Redesigning an antibody against a TfoX/Sxy family protein

The target is a bacterial TfoX/Sxy family protein: MSNKSEKAQFLQYVLSEVLADIDGISSRAMFGGYGIYKEGIIFAIIADEQLYFKVDQSNRSDYEQYGSHPFVYSQGKTKSTTMSYWELPADIQEDRHEIAKWVEKAYEVSKNRKKNK

The starting antibody Fv, numbered sequentially along each chain: VH: EVQLQESGPSLVKPSQTLSLTCSVTGDAVTNAQWSWIRKFPGNKLEYMGYIRVSGKAGYHPSLKSRISITRDTSKNQYYLQLNSVTTEDTATYYCASANFSVWGAGTTVTVSS VL: DIVLTQSPATLSVTPGDSVSLSCRASQSVGILLHWYQQKSHESPRLLIKYTTELMSGIPSRFSGSGSGTDFTLSINSVETEDFGMYFCQQISSSPTTFGGGTKLEIK

Here is the predicted structure of the unmutated complex.
């Protein structure tokens, strides 16, 4: 469990290192973590010092090949909610050339979901 | 189509090192994460560890002091090395894909004097 | 580690019966649970991923349900080819763990 300083440091790492070359990035605090937005559309979250990107059927196999898993949000009792956000693989998080591709795909997944509403 | 095949000795003496090979066909060993899993007598399955796309490995904590997982990209293979084996390491050893959709046929290793 | 408890340990049935196999997790795994079949002298075969998603080629008589800590694999009208071991696996928490299995056998 991280204190506020550690959470803020991880957010700063994500913004200044992982996503440094991506235009239009902003963040908002939410439920003990952060939402990460591109051009006003959420495409990622931070929870427990882990970065998760938006996933649907079109990009899920990419995450599976890297051994990634979706975020699970526990709501107390034995109930939990599995969100459509998956751990960004460490191998991608550390690769400036690949990260841009994965950001764009997650952004498009989120953007298309809003259009279908 | 991805296929996996284990190979290695069927008998290893206690205190020796168990070395197994997984041959990958239908994909490059560098394109995905790959796993080792074993099944003990009595039908208990244990996840042993993995090798990531980068080549970095991760291991089950109970094995960390004596396990190594590596790969050879030119042979399209990845490997399991388990040091200082005991009879409790007798098991069928499997290689598997990251999403567990593809498993090798398994190779049974007996650790005995 | 997350412990998965499968019950019953053995289930004896006649072909044509419908059955349910239980998997209970020691803490919530959301929907991050897989089911496998393993017949004698074969490797495990992934039947269902993420609680409900049938793998390609798996007959529709197989289905999965549940969430959180309680999961069920159902086989509607068991066929002779279905006899064997069934395992659940959680992929929510590292290390991934497996249940102890349920043996489905002919009565």
């Amino acid at each position: 469990m991280s204190n506020k300083s550690e959470k803020a440091q991880f957010l700063q790492y994500v913004l200044s290192e992982v996503l440094a070359d991506i235009d239009g990035i902003s963040s908002r605090a939410m439920f003990g973590g952060y939402g990460i937005y591109k051009e006003g559309i959420i495409f990622a979250i931070i929870a427990d010092e882990q970065l998760y990107f938006k996933v649907d059927q079109s990009n899920r196999s990419d995450y599976e090949q890297y051994g990634s898993h979706p975020f699970v949000y526990s709501q107390g009792k034995t109930k939990s909610t599995t969100m459509s956000y998956w751990e960004l693989p460490a191998d991608i998080q550390e690769d400036r050339h690949e990260i841009a591709k994965w950001v764009e795909k997650a952004y498009e997944v989120s953007k298309n979901r809003k259009k279908n509403k | 189509e991805v296929q996996l095949q284990e190979s290695g000795p069927s008998l290893v003496k206690p205190s020796q090192t168990l070395s197994l090979t997984c041959s990958v066909t239908g994909d490059a060993v560098t394109n995905a994460q790959w796993s080792w899993i074993r099944k003990f007598p009595g039908n208990k399955l244990e996840y042993m560890g993995y090798i990531r796309v980068s080549g970095k490995a991760g291991y089950h904590p109970s094995l960390k002091s004596r396990i190594s997982i590596t790969r050879d990209t030119s042979k399209n293979q990845y490997y399991l090395q388990l040091n200082s084996v005991t009879t409790e390491d007798t098991a069928t050893y499997y290689c598997a894909s990251a999403n567990f959709s593809v498993w090798g046929a398994g190779t049974t290793v007996t650790v005995s004097s | 580690d997350i412990v998965l408890t499968q019950s019953p340990a053995t289930l004896s049935v006649t072909p044509g019966d419908s059955v349910s196999l239980s998997c209970r997790a020691s803490q919530s795994v959301g929907i991050l649970l897989h089911w496998y079949q393993q017949k004698s002298h074969e490797s495990p075969r992934l039947l269902i991923k993420y609680t409900t998603e049938l793998m390609s080629g798996i007959p529709s008589r197989f289905s999965g349900s549940g969430s959180g800590t309680d999961f069920t694999l159902s086989i509607n009208s068991v066929e002779t080819e279905d006899f064997g071991m069934y395992f659940c696996q959680q992929i929510s928490s590292s290390p991934t763990t497996f249940g102890g299995g349920t043996k489905l056998e002919i009565k």

All structures and binding outcomes here come from computation, not from measurement.

1. The first round makes light-chain Ile31→Thr and Glu53→Tyr in the starting design, the initial reference. Ile31 rests against target Thr82, and Glu53 forms a salt bridge with target Arg60. The variant is a poorer predicted binder. Thr31 finds no lasting contact, and Tyr53 lies against target Met83 instead. Losing the charge pair and a nonpolar contact probably outweighs this gain.

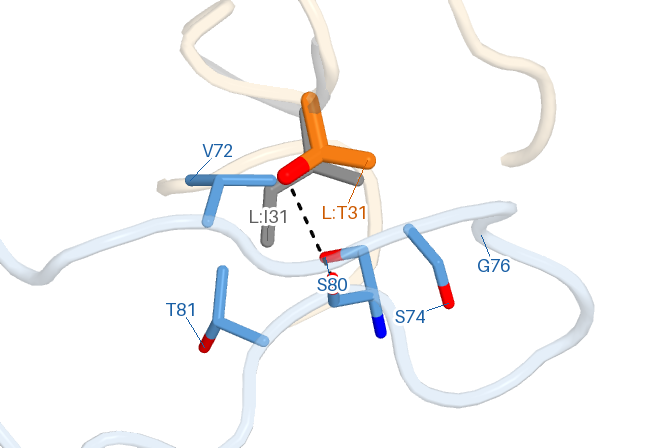
Light-chain Ile31→Thr near target Val72, Ser80 and Thr81, with the old binder laid onto the new pose (old side chain gray, new orange, target blue). Each close-up shows one of several predicted models, with close polar atoms joined by dashes; some don't hold up in repeat predictions, and the text doesn't count them.

2. Heavy-chain Ala32→Gln accompanies light-chain Tyr50→Val. Ala32 touches target Gln65, while Tyr50 lies against target Arg60, Glu64 and Trp86 and hydrogen-bonds to Glu64. Predicted binding is reduced. Gln32 still meets Gln65, but Val50 only grazes Arg60, apparently too small to cover the ring's footprint.

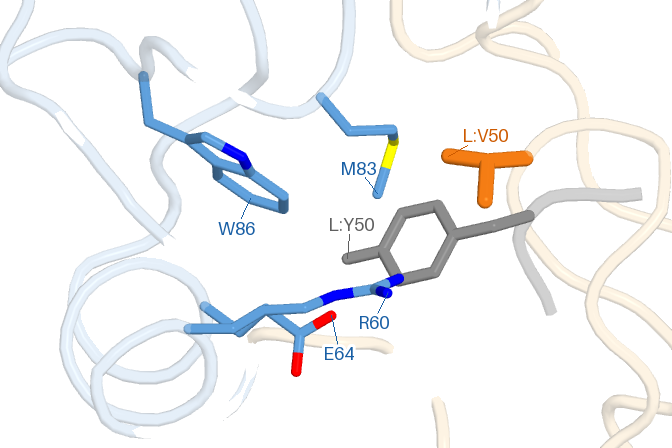
Light-chain Tyr50→Val beside target Arg60, Glu64, Met83 and Trp86.

3. Heavy-chain Arg52→Thr changes a salt-bridge partner of target Asp91, and light-chain Leu32→Phe changes a contact with target Pro70. This design ranks lower. Phe32 keeps Pro70 and adds target Thr82 and Trp86, but Thr52 scarcely reaches Asp91. The extra packing seems not to repay the lost salt bridge.

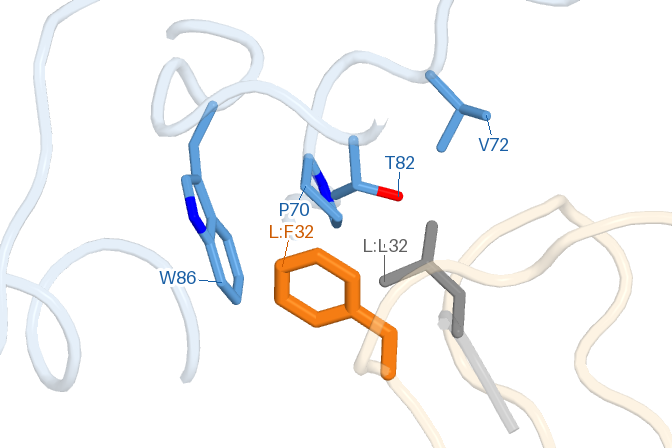
Light-chain Leu32→Phe with target Pro70, Val72, Thr82 and Trp86.

4. Next come heavy-chain Ala98→Gly, at a contact with target Gln65, and light-chain Tyr50→Lys, at the target's Arg60, Glu64 and Trp86 patch. The variant is predicted to bind far more weakly. It cannot be placed reliably on the target, so its contacts are unknown. Both replacements remove packing surface, and lysine may be repelled by Arg60.

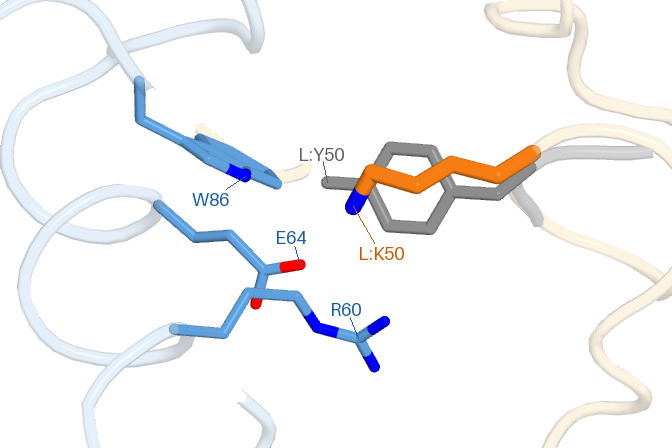
Light-chain Tyr50→Lys, laid onto the earlier design's pose, near target Arg60, Glu64 and Trp86.

5. Light-chain Tyr50→Asp puts an acid at the same patch, while light-chain Ile91→Gln alters a residue that brushes target His69. Predicted binding is greatly reduced, and the modelled arrangement is uncertain. Aspartate lacks the ring's breadth and could be repelled by target Glu64.

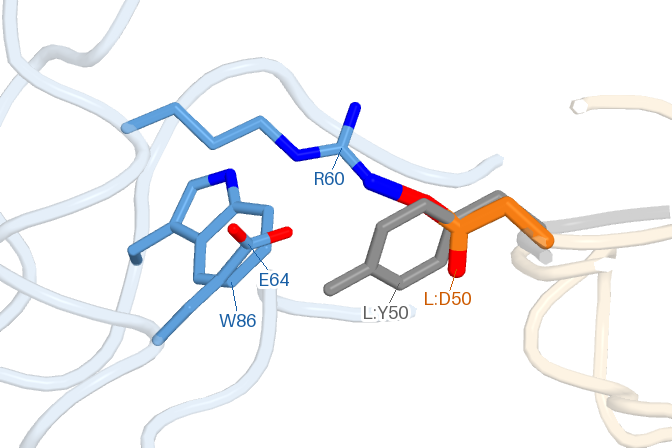
Light-chain Tyr50→Asp with target Arg60, Glu64 and Trp86.

6. This round pairs heavy-chain Val53→Tyr with light-chain Tyr50→Trp, again beside target Trp86. Val53 sits against target Tyr66, and its backbone hydrogen-bonds to target Asp91. The design ranks far lower and yields no dependable complex. Both new side chains are larger, so crowding at either site is plausible.

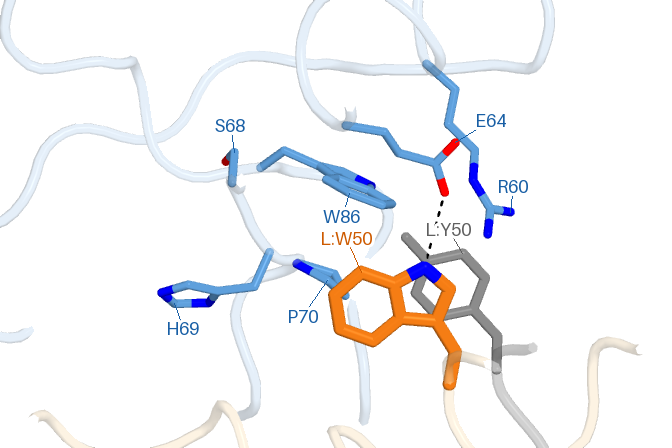
Light-chain Tyr50→Trp among target Arg60, Glu64, His69, Pro70 and Trp86.

7. Light-chain Tyr50→Leu and Ile91→Val replace the ring against target Trp86 and the glancing contact with target His69. The result is a much poorer predicted binder, with no trustworthy placement. Hydrophobic character alone may not substitute for tyrosine, although the shorter Val91 could also contribute.

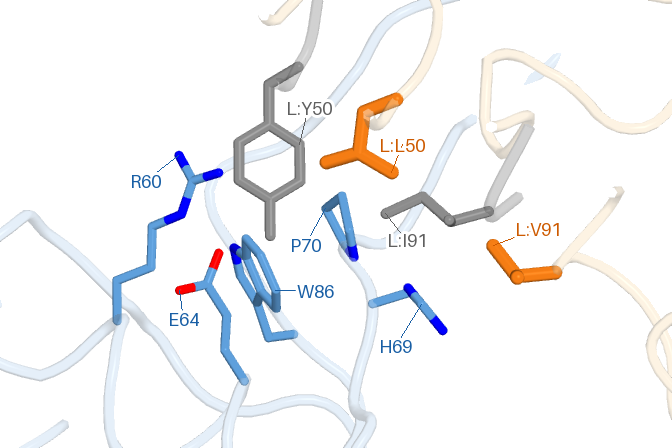
Light-chain Tyr50→Leu and Ile91→Val near target Arg60, Glu64, His69, Pro70 and Trp86.

8. Heavy-chain Ser54→Thr is combined with light-chain Ser28→Asn. Ser54 hydrogen-bonds to target Asp91, while Ser28 touches target Thr78 and hydrogen-bonds to target Ser80. Predicted binding is essentially unchanged, and the starting design remains the reference. Thr54 keeps one hydrogen bond to Asp91, and Asn28 merely skims target Lys79. Other light-chain residues gain contacts with target Thr81 and Met83, perhaps offsetting the losses.

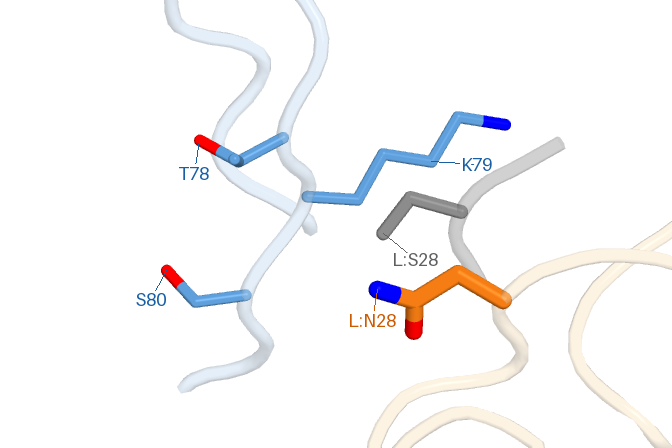
Light-chain Ser28→Asn beside target Thr78, Lys79 and Ser80.

9. Heavy-chain Gln33→Met and Val53→Phe both alter residues touching target Tyr66. Gln33 also meets target Gly67 and shares a backbone hydrogen bond with target Gln65. This variant is predicted to bind much more weakly, and its position is unresolved. As in round 6, a ring may be too bulky for the valine's place, though neither round isolates that change.

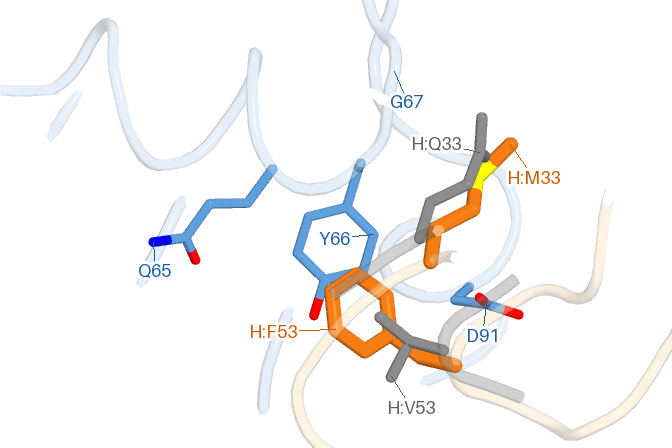
Heavy-chain Val53→Phe and Gln33→Met with target Gln65, Tyr66, Gly67 and Asp91.

10. The replacements are light-chain Gly30→Asn, where the backbone hydrogen-bonds to target Ser80, and light-chain Tyr50→Thr, facing target Arg60, Glu64 and Trp86. The design ranks lower. No reliable structure shows why, but threonine, like valine, probably leaves much of that patch uncovered.

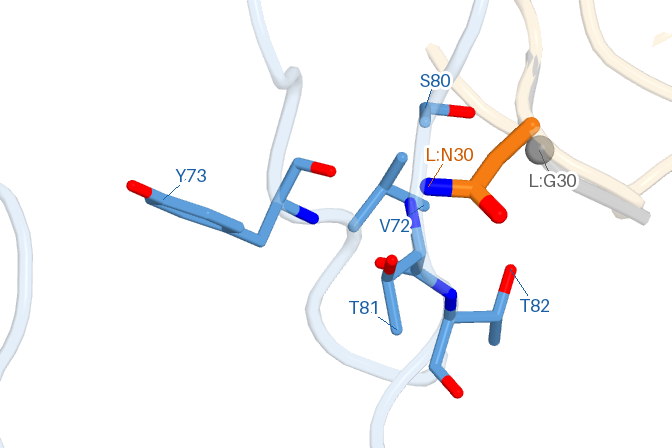
Light-chain Gly30→Asn, laid onto the earlier design's pose, near target Val72, Ser80 and Thr82.

11. Heavy-chain Ala32→Ser and light-chain Ile91→Asp introduce polar groups where alanine touches target Gln65 and isoleucine brushes target His69. Predicted binding is improved, and this design becomes the reference. Ser32 hydrogen-bonds to Gln65, and Asp91 both packs against and hydrogen-bonds to His69. These gains apparently outweigh the light chain's lost hydrogen bonds to target Ser80 and Glu64.

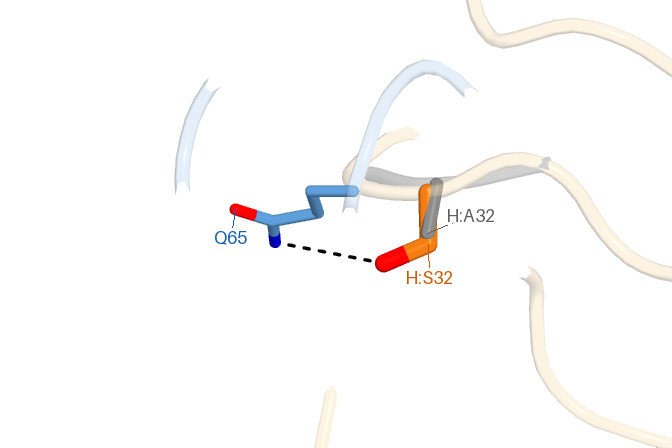
Heavy-chain Ala32→Ser beside target Gln65.

12. Heavy-chain Ser32→Ala restores alanine at the hydrogen bond to target Gln65, and heavy-chain Trp34→Arg changes a residue with no stable target contact. The variant is a poorer predicted binder. Ala32 touches Gln65 without the bond, and Arg34 makes no lasting contact. The missing hydroxyl may matter, but replacing a large aromatic residue with a charged one could also disturb the antibody's own packing.

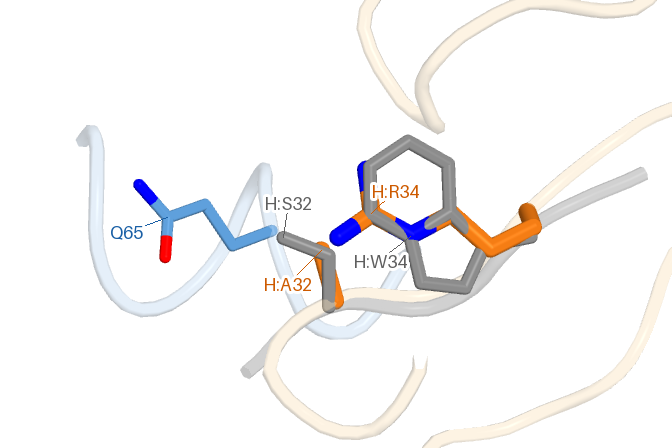
Heavy-chain Ser32→Ala and Trp34→Arg with target Gln65.

13. The round 11 reference receives heavy-chain Gln33→Leu and light-chain Asp91→Leu. Gln33 contacts target Gln65, Tyr66 and Gly67, and the aspartate hydrogen-bonds to target His69. The design is predicted to bind more tightly, and both replacements are kept. Leu33 retains the backbone bond to Gln65 and the packing against Tyr66, while Leu91 rests on His69 without a hydrogen bond. Heavy-chain Ser32 now bonds to the Gln65 backbone. Leucine may suit these target rings because it costs less to remove from water than a polar side chain.

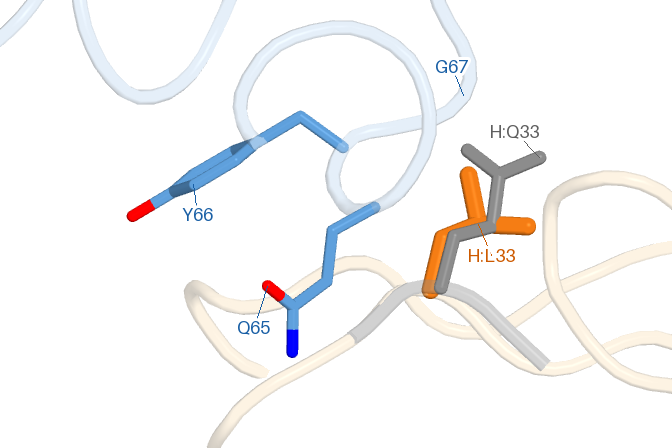
Heavy-chain Gln33→Leu alongside target Gln65, Tyr66 and Gly67.

14. Heavy-chain Asn99→Asp is paired with light-chain Ile31→Leu. Asn99 touches target Glu64, and Ile31 now meets target Thr81 through packing and a backbone hydrogen bond. The variant ranks higher and becomes the reference. Leu31 lies against target Val72 instead, a hydrophobic pairing that may help. Asp99 sits near the like charge of Glu64, so its contacts do not explain the gain.

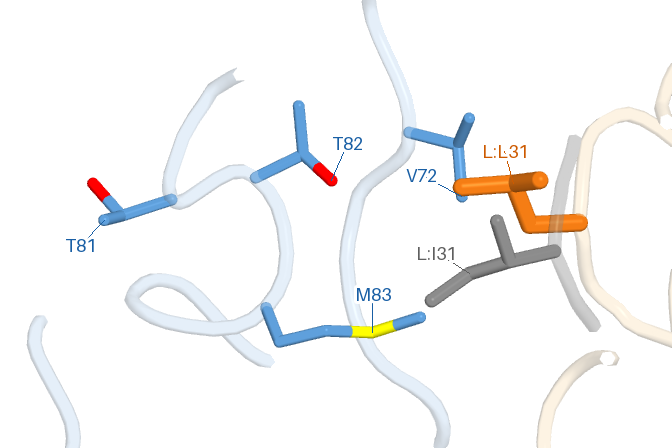
Light-chain Ile31→Leu near target Val72, Thr81, Thr82 and Met83.

15. Light-chain Leu32→Ala and Glu53→Val replace a leucine lying across target Pro70 and Val72 and the salt-bridge partner of target Arg60. Predicted binding is sharply reduced, so the reference stands. Ala32 only just reaches Val72, and Val53 has no consistent partner. Lost packing and the lost charge pair probably both contribute.

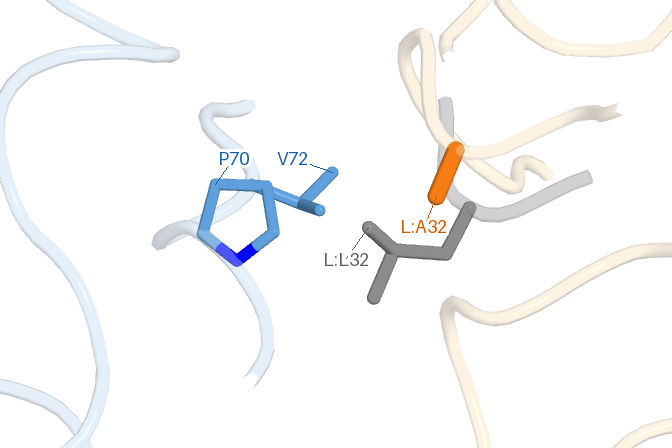
Light-chain Leu32→Ala with target Pro70 and Val72.

The best design comes from round 14 and is a far better predicted binder than the start, with a confidently modelled interface. It carries heavy-chain Ala32→Ser, Gln33→Leu and Asn99→Asp, and light-chain Ile31→Leu and Ile91→Leu.

Its sequence is: VH: EVQLQESGPSLVKPSQTLSLTCSVTGDAVTNSLWSWIRKFPGNKLEYMGYIRVSGKAGYHPSLKSRISITRDTSKNQYYLQLNSVTTEDTATYYCASADFSVWGAGTTVTVSS VL: DIVLTQSPATLSVTPGDSVSLSCRASQSVGLLLHWYQQKSHESPRLLIKYTTELMSGIPSRFSGSGSGTDFTLSINSVETEDFGMYFCQQLSSSPTTFGGGTKLEIK

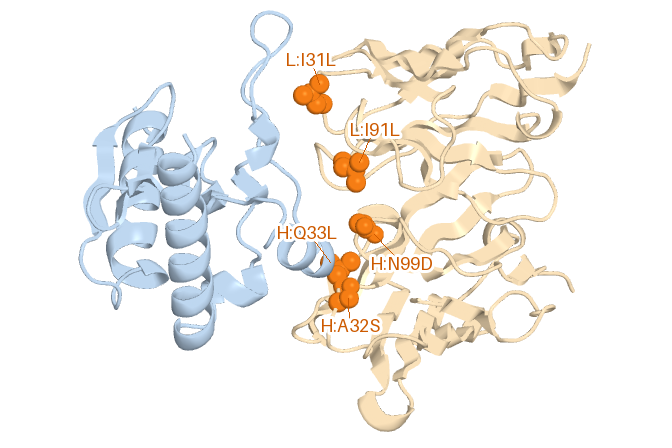
The final complex, with the target pale blue, the binder pale orange and side chains that differ from the start as orange spheres.

Because replacements come in pairs, preferences at single positions remain inferences. On the light chain, the predictions favor leucines at 31, 32 and 91 against the target loop bearing His69, Pro70 and Val72, and an acid at 53 opposite target Arg60. They also favor keeping light-chain Tyr50, which in the final model hydrogen-bonds to target His69 and lies against target Pro70 and Trp86. Every variant lacking it ranks lower.

On the heavy chain, they favor a small hydrogen-bonding residue at 32 for target Gln65, and aliphatic residues at 33 and 53 for target Tyr66. Heavy-chain Arg52 and a hydroxyl at 54 engage target Asp91, while heavy-chain Lys56 pairs with target Glu94. The predictions argue against aromatic rings at heavy-chain 53, shrinking light-chain Leu32, and giving up the salt bridges to target Arg60 and Asp91.